Our target is a WH2 domain-containing protein from Megasphaera: MSYRTVLALNFDAERLRLLKHVSLISKAAVRAVTEEEKDETVGKLLGLSEDEIKEIAALAQESEEGVAIPEDAKPVTKEAIVLCGFDRSAAGELLEAIKRGKLKHVPLKAMLTPNNISWTLRTVLYELNEEHEQFKKMGSK

We start from a three-helix minibinder of 63 residues: QKEFEKEIKELLEAIREYYYDDGYSDKQIEKILKRYAKAFRSDEKLFKKYRKMIARIYGFKPQ

Modelled complex:
Amino acid sequence: MSYRTVLALNFDAERLRLLKHVSLISKAAVRAVTEEEKDETVGKLLGLSEDEIKEIAALAQESEEGVAIPEDAKPVTKEAIVLCGFDRSAAGELLEAIKRGKLKHVPLKAMLTPNNISWTLRTVLYELNEEHEQFKKMGSK
Amino acid sequence: QKEFEKEIKELLEAIREYYYDDGYSDKQIEKILKRYAKAFRSDEKLFKKYRKMIARIYGFKPQ
Repeated sequence: MSYRTVLALNFDAERLRLLKHVSLISKAAVRAVTEEEKDETVGKLLGLSEDEIKEIAALAQESEEGVAIPEDAKPVTKEAIVLCGFDRSAAGELLEAIKRGKLKHVPLKAMLTPNNISWTLRTVLYELNEEHEQFKKMGSK
Repeated sequence: QKEFEKEIKELLEAIREYYYDDGYSDKQIEKILKRYAKAFRSDEKLFKKYRKMIARIYGFKPQ
């Protein structure tokens, strides 16, 4: 059975403890990402070799280059999770458990995909925040 | 044009999940989805942009 991993970004200690507890529902290990580790790729944090990362990235239907983060971009401090080894059903169960439990809300979330496995966590965080802000704008109209 | 409307419906259901996970009520979401539907019918570039964003977030390819 594949091991599920939740990469956790920008969680403080208490929120991380809560995330670890709720992630037990999905039999998922939680991996807290340090500030320095944000410059590493998702694949490397999961322990994959460069060749393994290339193999998985080649499964992407559309090749996407990493996005250059603008020099004037503000640091993203929102909590984020990247769900690795989850199918859609398992991800939905985890997100529902977060909502029903003490965490209540994690604003940024994504699945590990062939497109993002070779991205740095900093790039993932930036892109998720940009998408979240677009959803917020549409939701407030 | 049947195919485009089906694609819009599928995308709206994924967007429903996003707002639900973000803590919005069913009533709020219905109001928001009506705005999305109107926007997507009049702006195909916007539709394709959100389709790509949702696929990235949820790891699936809407058809």

Let's look at the site. The binder's first helix meets target L95, E96 and K99. Its third reaches a target strand at K109 to M111, beside the acidic E127 and E131. Both helices touch target F135, while the second lies against the target's tail, M138 to K141. Every structure and outcome here is computed, not measured.

## Round 1: positions 4 and 57

We begin with F4->Y and I57->R, and this variant is predicted to bind more tightly than the start. In helix 3, I57 rests against target K109 and F135. Arginine keeps the backbone hydrogen bond to target M111, bonds to the K109 backbone, lies along A110 and L128, and forms a salt bridge with E131. Position 4 makes no lasting contact, so arginine is the likelier cause, though the two change together. This becomes our working design.

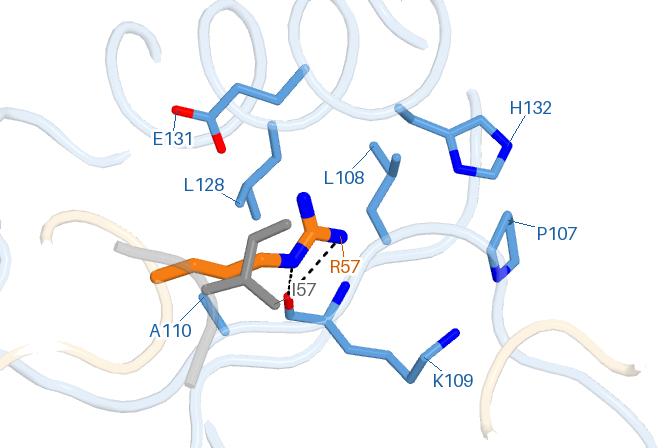
I57->R near target K109, A110, L128 and E131, with the old side chain gray, the new one orange and the target blue. Throughout, dashed lines are the polar contacts of just the one model drawn; the discussion ignores those that don't recur across predictions.

## Round 2: positions 19, 20 and 60

Together, Y19->D, Y20->N and F60->Y are strongly unfavorable for predicted binding. In helix 1, Y19 touches target F135 and G139, and Y20 hydrogen-bonds to target E96; F60 now has no steady partner. The variant cannot be placed reliably, so we can only suspect that short polar groups fail to substitute for those tyrosines. We keep none.

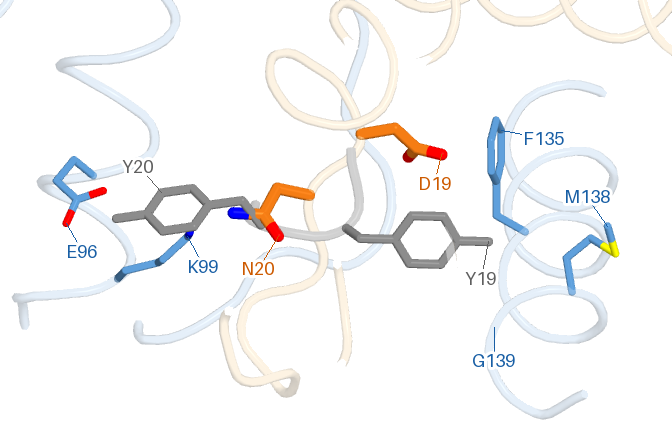
Y19->D and Y20->N, laid onto the earlier design's pose, near target E96, K99 and F135.

## Round 3: position 21

D21->Y seems to help binding in the model. Aspartate touches target L95 and pairs with K99. Tyrosine gives up that salt bridge, covers L95 and E96, and hydrogen-bonds to the G92 backbone. A broad ring apparently suits this target helix better than a small charge. We carry it forward.

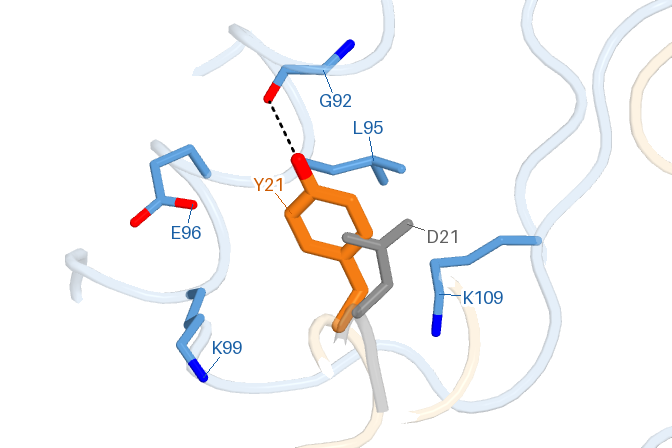
D21->Y beside target G92, L95, E96 and K99.

## Round 4: positions 53 and 55

If the binder takes on M53->I and A55->I, its engagement is expected to be enhanced. Before and after, position 53 sits against target E131 and F135, and position 55 only grazes target E62, T113 and N115. The contacts don't explain the gain, but both isoleucines stay.

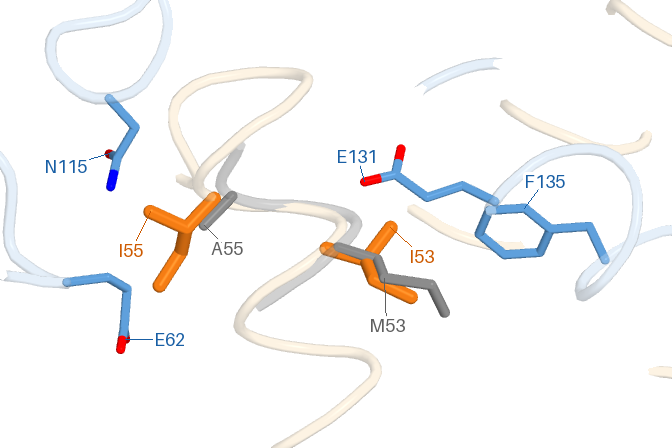
M53->I and A55->I with target E62, N115, E131 and F135.

## Round 5: positions 7 and 48

The variant with E7->Q and K48->R is predicted to bind about as tightly as the working design. Position 7 stays off the interface, while R48 gains a salt bridge to target E62. An added charge pair need not pay, perhaps because water competes for both partners. Neither replacement is kept.

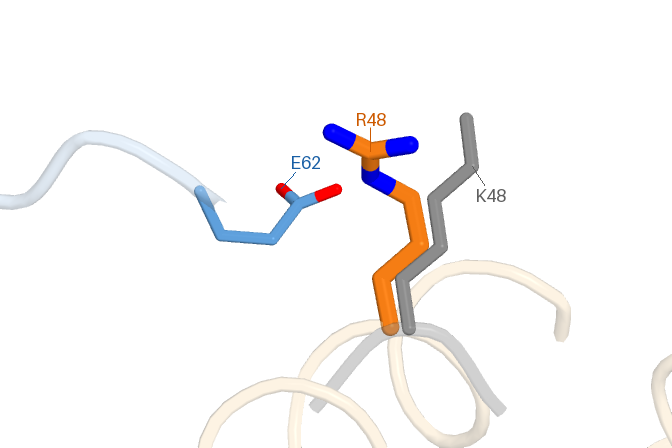
K48->R and target E62.

## Round 6: positions 6, 48 and 54

The combination of K6->R, K48->R and I54->M is computed to be favorable. Neither arginine holds a target contact. In helix 3, I54 only brushes target F135, whereas the longer, flexible methionine settles against the ring. Binder R57 also gains target W119 and E127. The closer fit may contribute, though it isn't isolated. All three join the working design.

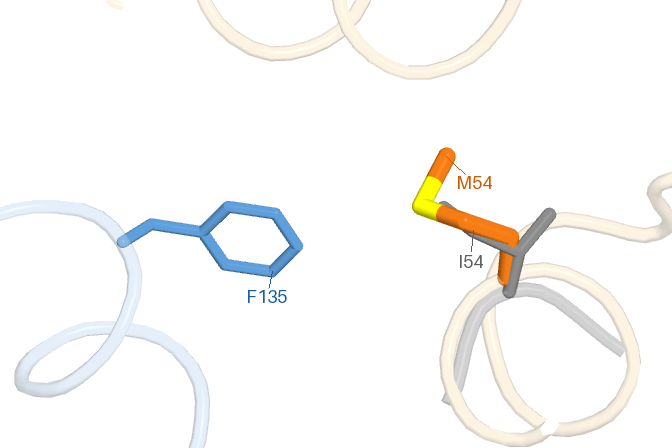
I54->M and target F135.

## Round 7: positions 1 and 50

Q1->M with Y50->F seems not to matter for predicted binding. Position 1 has no steady partner. Without its hydroxyl, the ring at 50 still meets target F135 and also touches M138, suggesting the hydroxyl is dispensable. The working design stands.

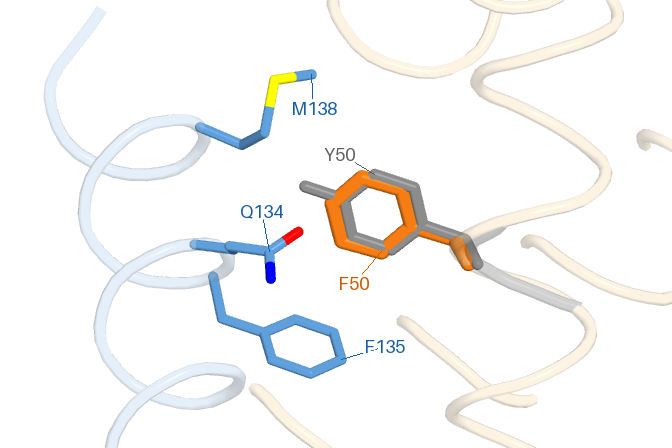
Y50->F beside target Q134, F135 and M138.

## Round 8: positions 17 and 24

With E17->R and Y24->M, modelled engagement is severely impaired. E17, in helix 1, forms a salt bridge with target R88; arginine puts two positive charges together instead. In the binder's loop, Y24 touches target G139, and methionine loses that contact. Either change could hurt, and we drop both.

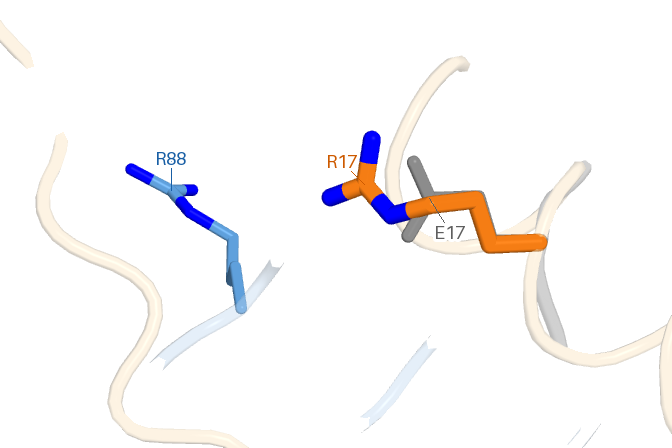
E17->R and target R88.

## Round 9: position 18

The Y18->H variant is predicted to bind more tightly than the working design. The smaller ring stays against target F135 but loses tyrosine's hydrogen bond to H132. Meanwhile, binder R56 gains contact with target W119 and salt bridges to E127 and E131. The local contacts don't explain the benefit, which may be indirect. We keep histidine.

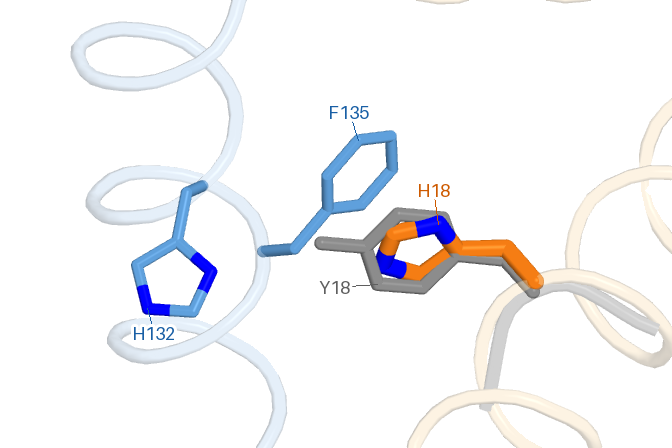
Y18->H beside target H132 and F135.

## Round 10: positions 32, 36 and 57

I32->L, Y36->L and R57->F together are highly unfavorable in the prediction. In helix 2, I32 and Y36 rest on target G139 and M138, while R57 pairs with target E131. Phenylalanine can supply neither arginine's charge nor its side-chain hydrogen bonds. With three changes and no trustworthy bound structure, though, we can't assign blame. All are discarded.

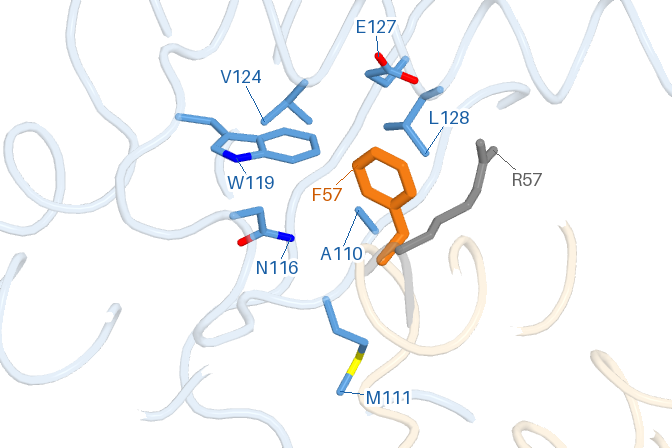
R57->F among target A110, M111, W119, E127 and L128.

## Round 11: position 57

R57->E alone seems to hurt modelled binding. Glutamate keeps the backbone bond to target M111 and touches W119 and L128, but loses arginine's bonds to the K109 and L128 backbones. The salt bridge gives way to a negative charge near target E127 and E131, so repulsion probably contributes. Arginine stays.

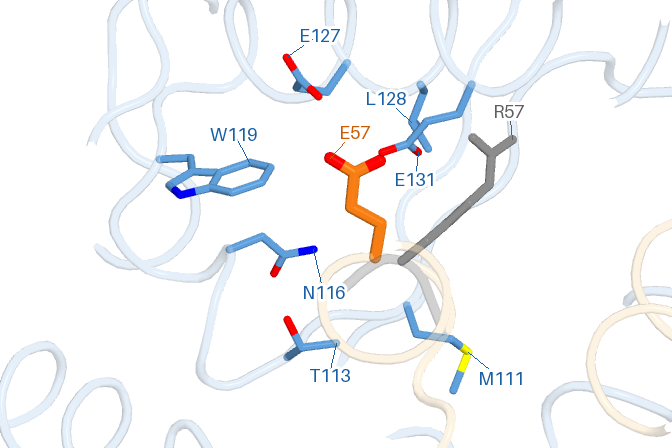
R57->E among target M111, W119, E127, L128 and E131.

## Round 12: positions 18 and 21

If the binder takes on H18->Y and Y21->D, its engagement is expected to be impaired. Y18 recovers its hydrogen bond to target H132. D21 still touches target L95 and pairs with R88, but the backbone bond to K109 goes. Despite the new polar contacts, the result agrees with rounds 3 and 9, which these replacements undo. We retain H18 and Y21.

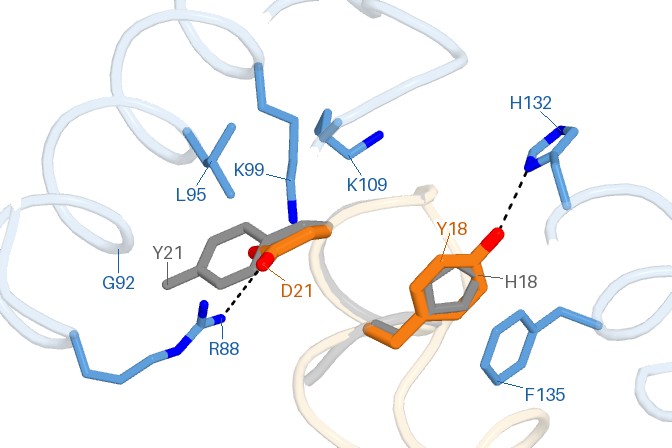
Y21->D and H18->Y with target R88, L95, K109, H132 and F135.

## Round 13: position 17

The E17->Q variant is computed to bind about as tightly as the working design. The salt bridge to target R88 dwindles to a glancing touch, so it appears dispensable. Round 8 therefore more likely reflects repulsion, the loss of binder Y24, or both. We stay with E17.

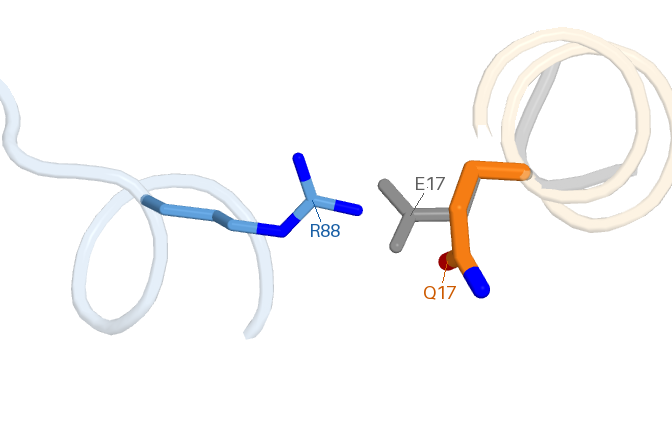
E17->Q and target R88.

## Round 14: positions 20 and 57

Y20->W with R57->A is very unfavorable for predicted binding. Tryptophan preserves the hydrogen bonds to target E96 and K99. Alanine keeps only the backbone bond to target M111; the binder shifts, and its R56 loses the salt bridges to target E127 and E131. That points toward the missing arginine, without clearing tryptophan. We take neither.

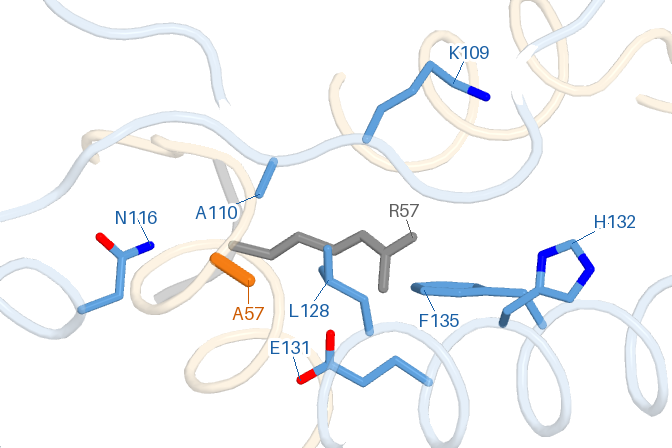
R57->A among target K109, A110, L128, E131 and F135.

## Round 15: lysine at 35

R35->K seems to make little difference to modelled binding. From helix 2, arginine hydrogen-bonds to the target backbone at M138 and K141. Lysine bonds at M138 and S140 instead, apparently a fair exchange. The working design is unchanged.

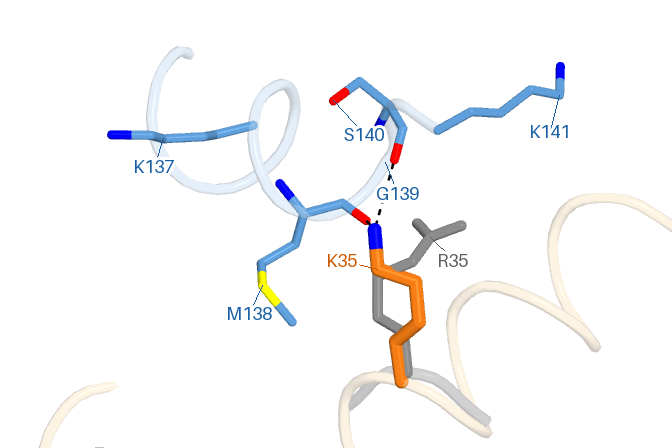
R35->K beside target M138, S140 and K141.

## Round 16: tryptophan at 35

With R35->W, engagement is predicted to be preserved. Tryptophan loses arginine's hydrogen bonds but still lies against target M138 and K141. All three side chains tried here touch M138, so that contact may be enough. R35 remains.

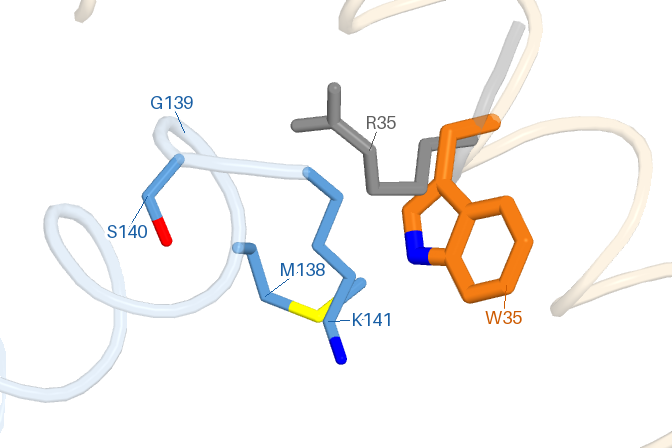
R35->W beside target M138 and K141.

## Round 17: position 49

The K49->E variant is expected to bind about as tightly as the working design. From helix 3, either residue hydrogen-bonds to target Q134. Its neutral amide can both donate and accept, which may explain why reversing the charge is tolerated. We leave K49 in place.

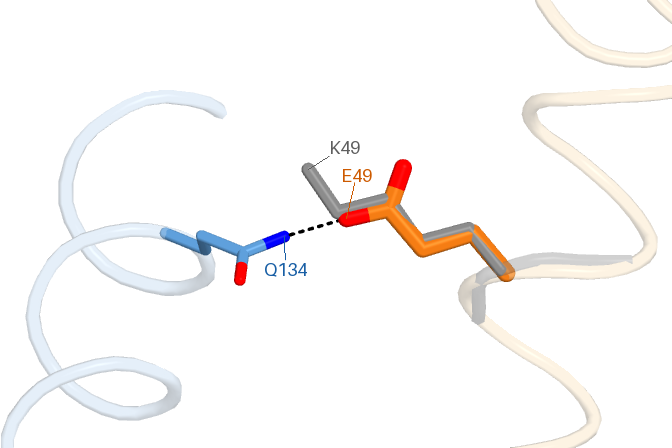
K49->E and target Q134.

## The final design

Our best design is the one from round 9, carrying F4->Y, K6->R, Y18->H, D21->Y, K48->R, M53->I, I54->M, A55->I and I57->R. It is predicted to bind far better than the start, with a confidently modelled interface.

Here is its sequence: QKEYEREIKELLEAIREHYYYDGYSDKQIEKILKRYAKAFRSDEKLFRKYRKIMIRRYGFKPQ

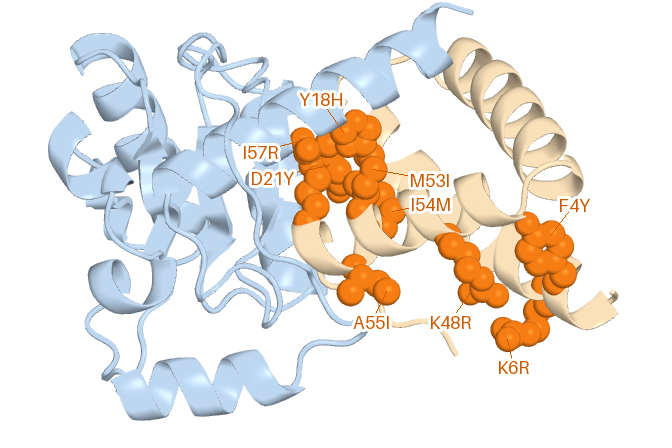
The final complex, with the target pale blue, the binder pale orange and side chains that differ from the start as orange spheres.

So what does this target want? The predictions favor arginine at binder position 57, long enough to reach the target backbone and charged to pair with E131, with binder R56 engaging the same acidic patch. Around target F135, they favor rings and nonpolar side chains: the binder's H18, Y19, Y50, I53 and M54, although only H18 is tested alone. Along target L95 and E96, they favor tyrosine at 21, beside the retained Y20.

Binder positions 35 and 49 look tolerant, and 17 can be acidic or neutral. The predictions argue against an acid at 57 and against returning to Y18 or D21. Less certainly, since those replacements come in groups, they disfavor alanine or phenylalanine at 57, short polar residues at 19 and 20, and a positive charge facing target R88.